User: The target is 50S ribosomal protein L7ae from Bacillota.

Target sequence: MQNVESGQNKETAKQTADRSSENKIRAYLGFSLRNKTLTLGTDGIEALKKGVRLLIADETIGATAKKRLIACAAEMKCPLYLYRGNIGVFISRPAVKAAALKDKNLADALEKTVRANEQWKLYSGGEI

Starting binder sequence: SRARDRRLMRELRRNLRQVAEALSGAEAREQAEILLEVYFPPMSPEARAEFERRNARLIRRLRQ

Here is the predicted structure of the unmutated complex.
């Protein structure tokens, strides 16, 4: 129930910013999927030879899959961001735990958005 | 460049039409605004103005 009269405005502003970020992420991934520039799953991502602009994955993805994605990011020389939730929820495919964006405009927009979002982290440990 | 502007305009128009066909109301409006935020900044000012003029009815409909 609403028992937080004085603090509600500050929490609402933060909650609004978080919802706006999530709506943007959902849109960028949705557009990438419909434009056929989103590749899903570690096996599919590893089959790509070039053109990967951004890699994303669940932080909790299995250790073997994570090592494969780290290797793909190094090969493609692109960032890898890890999400504290399930990226598949953004595209209504909850089994999806990893994806590659191949469209420059959508990938750049997504990276800008997730860089400012606390639930996303740029993978910075290069050791396997 | 002029070729890059044409590519951006073509992609933006295609995506806006898909939103208009698939969604309505506030959801359509929100996705349309997100598309404009992605595709307008890389356009030259002249290309943006031309796009807005040519697609005014579509943009207005999605912004309602």
């Amino acid at each position: 129930m609403q028992n937080v009269e004085s603090g509600q405005n500050k929490e609402t502003a933060k909650q609004t910013a978080d919802r706006s970020s999530e709506n943007k992420i959902r849109a960028y991934l949705g557009f990438s999927l419909r434009n056929k520039t989103l590749t899903l799953g570690t096996d599919g991502i590893e089959a790509l030879k070039k053109g990967v602009r951004l890699l994303i994955a669940d932080e909790t993805i299995g250790a073997t899959a994570k090592k494969r994605l780290i290797a793909c990011a190094a090969e493609m020389k692109c960032p890898l961001y890890l999400y504290r939730g399930n990226i598949g929820v953004f595209i209504s495919r909850p089994a999806v735990k990893a994806a590659a964006l191949k469209d420059k405009n959508l990938a750049d927009a997504l990276e800008k958005t997730v860089r400012a979002n606390e639930q996303w982290k740029l993978y910075s440990g290069g050791e396997i | 460049s002029r070729a890059r502007d044409r590519r951006l305009m073509r992609e933006l128009r295609r995506n806006l039409r898909q939103v208009a066909e698939a969604l309505s109301g506030a959801e359509a409006r929100e996705q349309a605004e997100i598309l404009l935020e992605v595709y307008f900044p890389p356009m030259s000012p002249e290309a943006r103005a031309e796009f807005e003029r040519r697609n005014a009815r579509l943009i207005r409909r999605l912004r309602q």

Advisor: All structures and binding effects here are inferred by computation, not measured.

User: The first mutant combines p.Glu11Arg, p.Glu30Gly, p.Gln31Met and p.Tyr39Lys. Binder Glu11 sits near target Asp103, Glu30 hydrogen-bonds to target Asn23, Gln31 rests against target Phe31, and Tyr39 grazes target Asn105 and Leu106. Is it correct to say this outperforms the start?

Advisor: No, it is predicted to underperform badly. No reliable binding pose emerges, and no single mutation can be blamed. The start remains the working design.

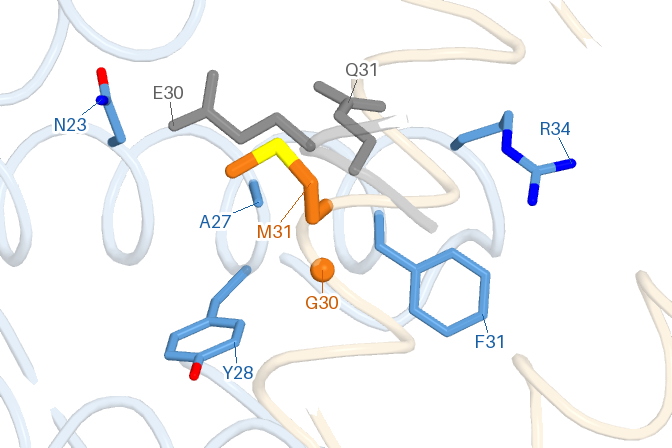
Binder p.Gln31Met and p.Glu30Gly are shown near target Asn23 and Phe31, with old side chains gray, new ones orange and target residues blue. These views use one predicted model apiece and draw its polar contacts as dashes; a bond that most other predictions lack is treated as absent in the text.

User: Take p.Tyr39Phe alone, where the binder's second helix brushes target Asn105 and Leu106. Is it better, worse or the same?

Advisor: Worse, by prediction, with no dependable pose. Only a hydroxyl is removed, and those light contacts don't explain why it matters.

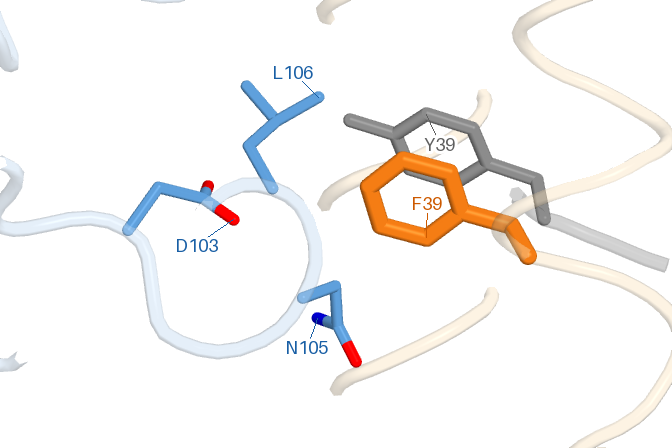
Binder p.Tyr39Phe is shown with target Asp103, Asn105 and Leu106.

User: Report the expected outcome of p.Glu11Lys, p.Gln31Arg, p.Val38Leu and p.Tyr39Ile. Binder Val38 nestles against target Tyr28 and Asn105, while Glu11, Gln31 and Tyr39 neighbor target Asp103, Phe31 and Leu106, respectively.

Advisor: Binding is likely much impaired. The binder's placement becomes uncertain. Reshaping three side chains on the second helix may spoil its fit, but their effects can't be separated.

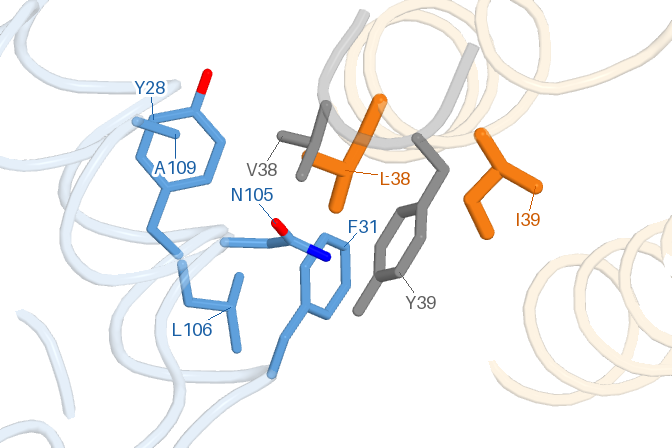
Binder p.Val38Leu and p.Tyr39Ile are shown with target Tyr28, Asn105, Leu106 and Ala109.

User: Binder Leu35, in the second helix, leans on target Phe31. Is binding preserved, improved or reduced following p.Leu35Phe?

Advisor: Greatly reduced, the prediction says, and no clear pose remains. A rigid aromatic ring may be too bulky for the space leucine fills.

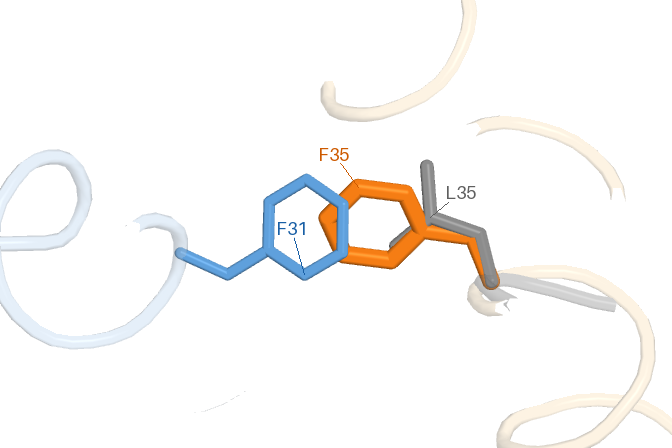
Binder p.Leu35Phe is overlaid on the working design's pose beside target Phe31.

User: Binder Gln31, one turn earlier, also lies against target Phe31. Would I regret ordering p.Gln31Met alone?

Advisor: Probably; predicted binding gets far worse, without a settled pose. Methionine might seem a natural partner for an aromatic ring, but this position may need glutamine's polar amide.

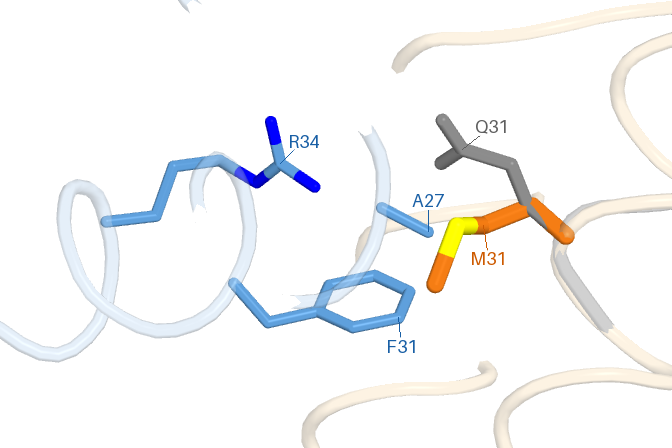
Binder p.Gln31Met is overlaid on the working design's pose near target Ala27, Phe31 and Arg34.

User: Binder Ile34, in the second helix, contacts target Lys24, Ala27 and Tyr28. Would p.Ile34Ser disrupt binding?

Advisor: Yes, severe disruption is predicted, and the binder can't be placed reliably. Small, polar serine probably can't cover the nonpolar surface that isoleucine buries.

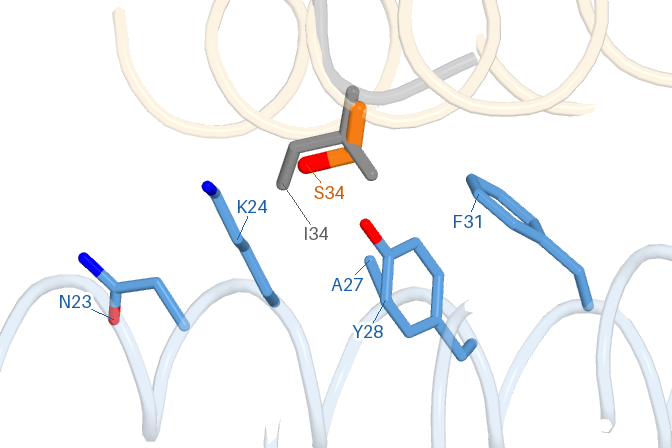
Binder p.Ile34Ser is shown with target Lys24, Ala27 and Tyr28.

User: Next come p.Gln18Leu, p.Ser24Ala, p.Gln31Asp and p.Glu52Leu. Binder Gln18, in the first helix, skims target Arg34 and Asn35, and Gln31 meets target Phe31. Binder Ser24, in a loop, and Glu52, in the third helix, make no lasting contact. Is it correct that this outperforms the working design?

Advisor: No, it is expected to underperform, with an uncertain pose. Short, charged aspartate may suit target Phe31 poorly, though this mutant doesn't isolate it.

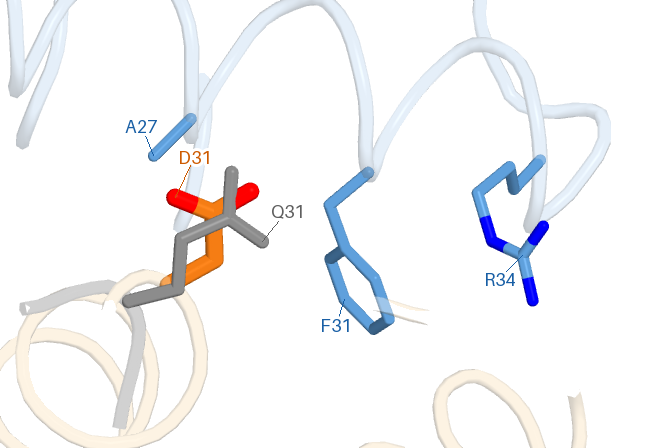
Binder p.Gln31Asp is shown with target Ala27, Phe31 and Arg34.

User: Consider p.Glu11Leu, p.Ile34Met, p.Glu37Asp and p.Tyr39Phe. Binder Glu11 faces like-charged target Asp103, Ile34 contacts target Lys24, Ala27 and Tyr28, Glu37 forms a salt bridge with target Lys24, and Tyr39 grazes target Asn105 and Leu106. Better, worse or the same?

Advisor: Better, as modelled, so all four enter the working design. Binder Leu11 just reaches target Asp103, Met34 lies against target Lys24 and Ala27, Asp37 loses the bridge, and Phe39 settles onto target Leu106. Elsewhere, binder Arg7 gains a salt bridge to target Asp103, and Gln18 presses against target Arg34. Relieving charge repulsion may help, but credit belongs to the group. Since p.Tyr39Phe hurts alone, it is either outweighed here or dependent on context.

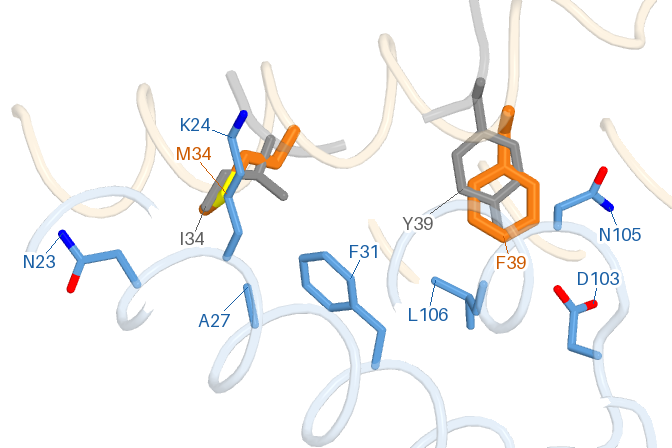
Binder p.Ile34Met and p.Tyr39Phe are shown with target Lys24, Ala27, Asn105 and Leu106.

User: Report the expected outcome of p.Gln18Trp, p.Gln31Val, p.Met34Leu and p.Leu35Tyr. Binder Gln18 touches target Arg34, Met34 touches target Lys24 and Ala27, and binder Gln31 and Leu35 both meet target Phe31.

Advisor: Likely much impaired relative to the working design, with no trustworthy pose. Tyrosine at binder position 35 may crowd the site, as suspected for phenylalanine, although the other mutations could contribute.

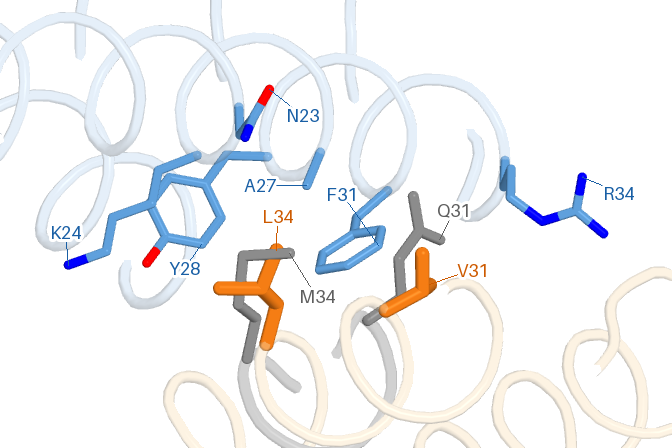
Binder p.Met34Leu and p.Gln31Val are shown with target Lys24, Ala27 and Phe31.

User: Binder Leu11, in the first helix, lightly touches target Asp103. Is binding preserved, improved or reduced following the reversion p.Leu11Glu?

Advisor: Reduced, in the prediction. Negative charge returns beside target Asp103, which loses its bridge to binder Arg7. Binder Gln18 leaves target Arg34, Val38 trades target Leu106 for Ala109, and binder Met34 picks up target Asn23. This single mutation supports the idea that an acid here repels the target.

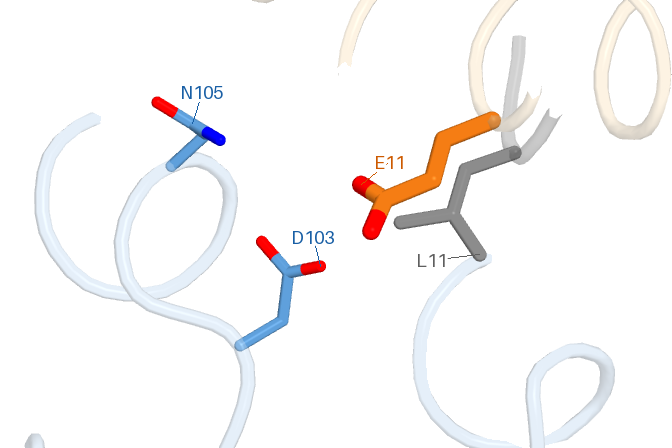
Binder p.Leu11Glu is shown with target Asp103 and Asn105.

User: Binder Glu30, in the second helix, now has no persistent target contact. Is p.Glu30Leu something I'd regret ordering?

Advisor: Probably; computed binding gets worse. The leucine only grazes target Asn23, and binder Gln18 loses contact with target Arg34. It likely adds exposed hydrophobic surface while burying little.

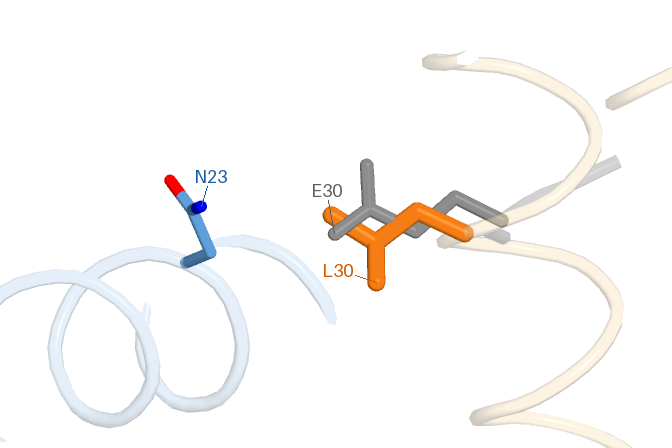
Binder p.Glu30Leu is shown with target Asn23.

User: Binder Gln18, in the first helix, rests on target Arg34. Would p.Gln18Leu disrupt binding?

Advisor: No, it greatly enhances predicted binding and joins the working design. Leu18 lies against target Asn35, binder Val19 and Met34 close onto target Phe31, and binder Gln31 gains a hydrogen bond to target Arg34. Binder Arg7 loses its salt bridge and Val38 leaves target Leu106. Leucine seems to let both helices seat around target Phe31, outweighing those losses. The same mutation appears in the losing mutant with p.Gln31Asp, so a group can hide a useful change.

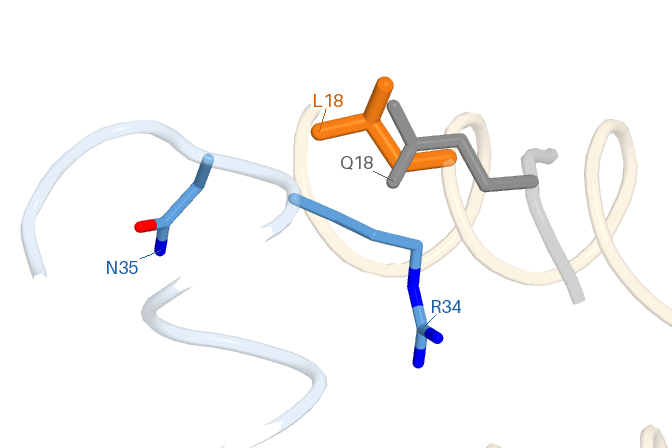
Binder p.Gln18Leu is shown with target Arg34 and Asn35.

User: Binder Ala26, early in the second helix, has no regular partner on the target. Is it correct to say p.Ala26Pro outperforms the working design?

Advisor: Yes, it is predicted to outperform it and is carried forward. Proline makes no lasting contact either, so contacts don't explain the gain. Its restricted backbone may steady the beginning of the helix.

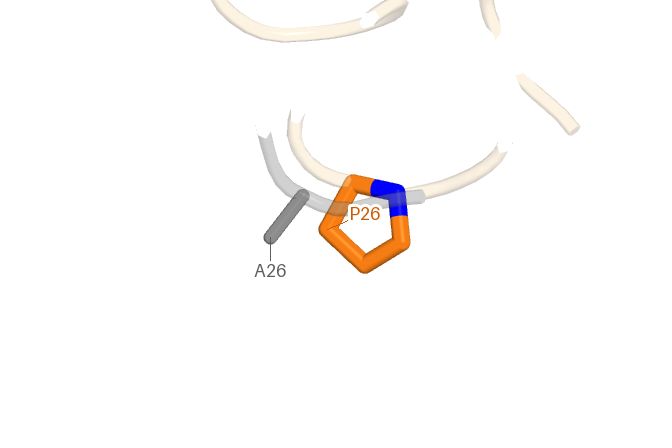
Binder p.Ala26Pro is shown, with no target residue near enough to draw.

User: Binder Val38, in the second helix, sits among target Tyr28, Asn105 and Ala109. Is p.Val38Leu better, worse or the same?

Advisor: Far worse, by prediction, with no convincing pose. Both residues are hydrophobic, so shape is the likely problem: leucine reaches farther and may overfill the recess.

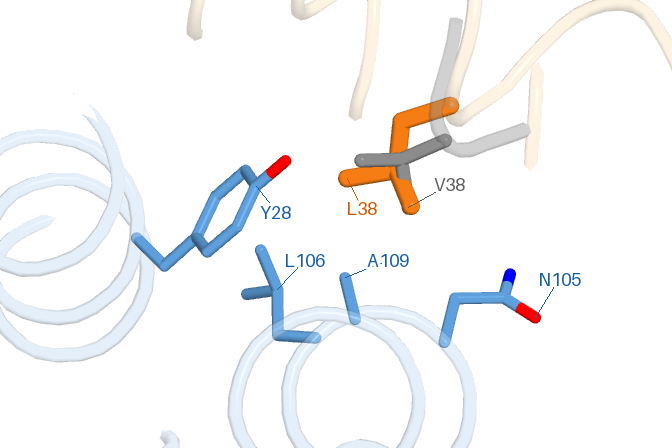
Binder p.Val38Leu is shown with target Tyr28, Asn105, Leu106 and Ala109.

User: Binder Pro42, in the loop after the second helix, brushes target Asn105. Report the expected outcome of p.Pro42Gln.

Advisor: Likely strongly impaired. Glutamine keeps that faint contact, but binder Phe39 comes off target Leu106. Proline may hold the loop in a shape that positions the end of the helix.

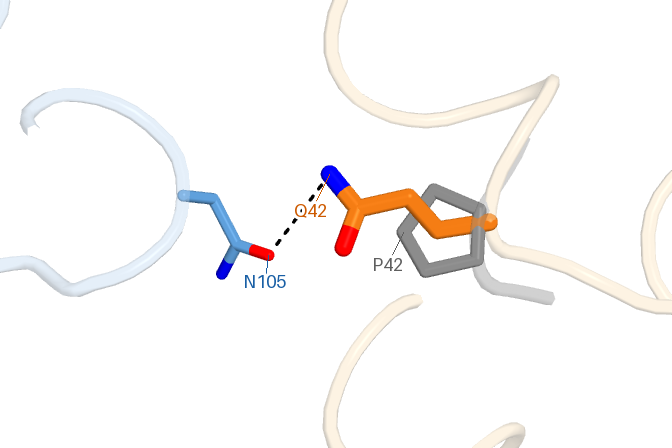
Binder p.Pro42Gln is shown with target Asn105.

User: Now take p.Leu8Gln, p.Leu11Tyr, p.Arg14Glu and p.Leu18Met, all in the first helix. Binder Leu8 and Leu11 graze target Asn105, the latter also target Asp103. Binder Arg14 hydrogen-bonds to the backbone of target Asn35, a residue binder Leu18 also contacts. Is binding preserved, improved or reduced?

Advisor: Sharply reduced, as modelled. Binder Gln8 still grazes target Asn105, Tyr11 meets target Asn35, Glu14 loses the hydrogen bond, and Met18 shifts to target Arg34. Binder Val38 regains target Leu106, but binder Val19 and Met34 leave target Phe31, and Gln31 loses its bond to target Arg34. The seating gained with p.Gln18Leu appears undone, though no one mutation is isolated.

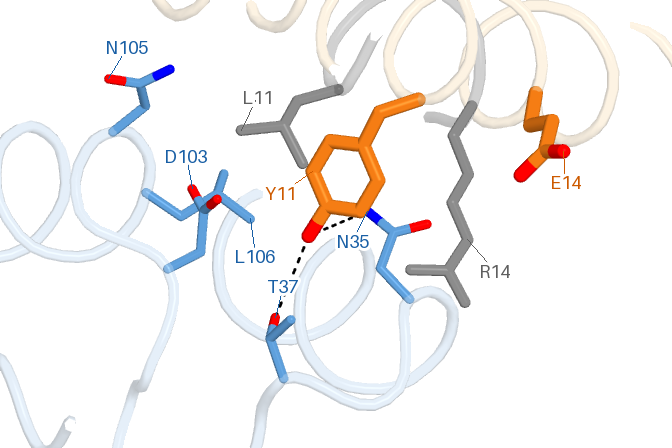
Binder p.Leu11Tyr and p.Arg14Glu are shown with target Asn35, Asp103 and Asn105.

User: Binder Asn15, in the first helix, hydrogen-bonds to target Asn35. Would I regret ordering p.Asn15Ile?

Advisor: Probably; expected binding gets much worse. Isoleucine touches target Phe31 and Asn35, but its side chain cannot hydrogen-bond. Binder Leu18 leaves target Asn35, Met34 leaves target Phe31, and Gln31 loses its bond to target Arg34. Asparagine probably sets an alignment that extra hydrophobic contact can't replace.

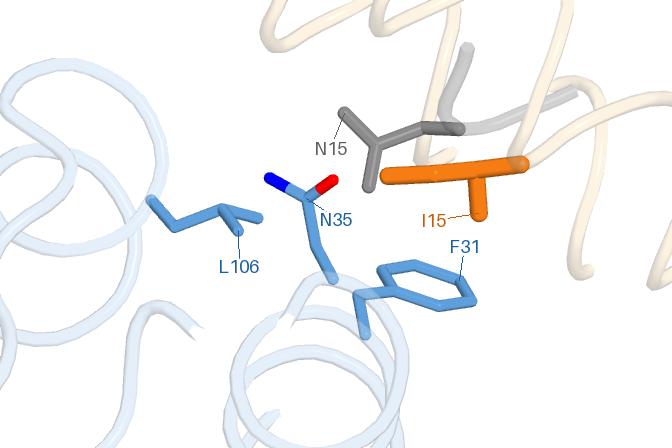
Binder p.Asn15Ile is shown with target Phe31, Asn35 and Leu106.

User: Which design comes out best overall?

Advisor: The working design carrying p.Glu11Leu, p.Gln18Leu, p.Ala26Pro, p.Ile34Met, p.Glu37Asp and p.Tyr39Phe. It is predicted to bind far better than the start, with a confidently modelled interface.

Final sequence: SRARDRRLMRLLRRNLRLVAEALSGPEAREQAEMLLDVFFPPMSPEARAEFERRNARLIRRLRQ

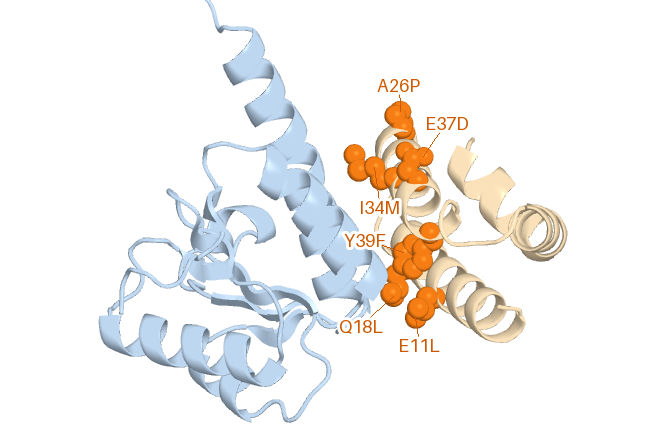
The final complex is shown with the target pale blue, the binder pale orange and side chains that differ from the start as orange spheres.

User: What does this target want from a binder?

Advisor: The predictions favor two helices fitted around target Phe31, using hydrophobic binder Val19, Met34 and Leu35 together with Gln31, whose amide can hydrogen-bond to target Arg34. At target Asn35, they favor hydrogen bonds from binder Arg14 and Asn15, with Leu18 alongside. Compact binder Val38 suits target Tyr28, Asn105 and Ala109, while binder Phe39 covers target Asn105 and Leu106. Prolines are favored at binder positions 26 and 42, probably for backbone shape.

On the binder, the predictions argue against an acid at position 11, an aromatic ring at 35, a small polar residue at 34 and a longer side chain at 38. They also discourage adding hydrophobicity indiscriminately: isoleucine at 15, leucine at 30 and methionine at 31 each weaken modelled binding.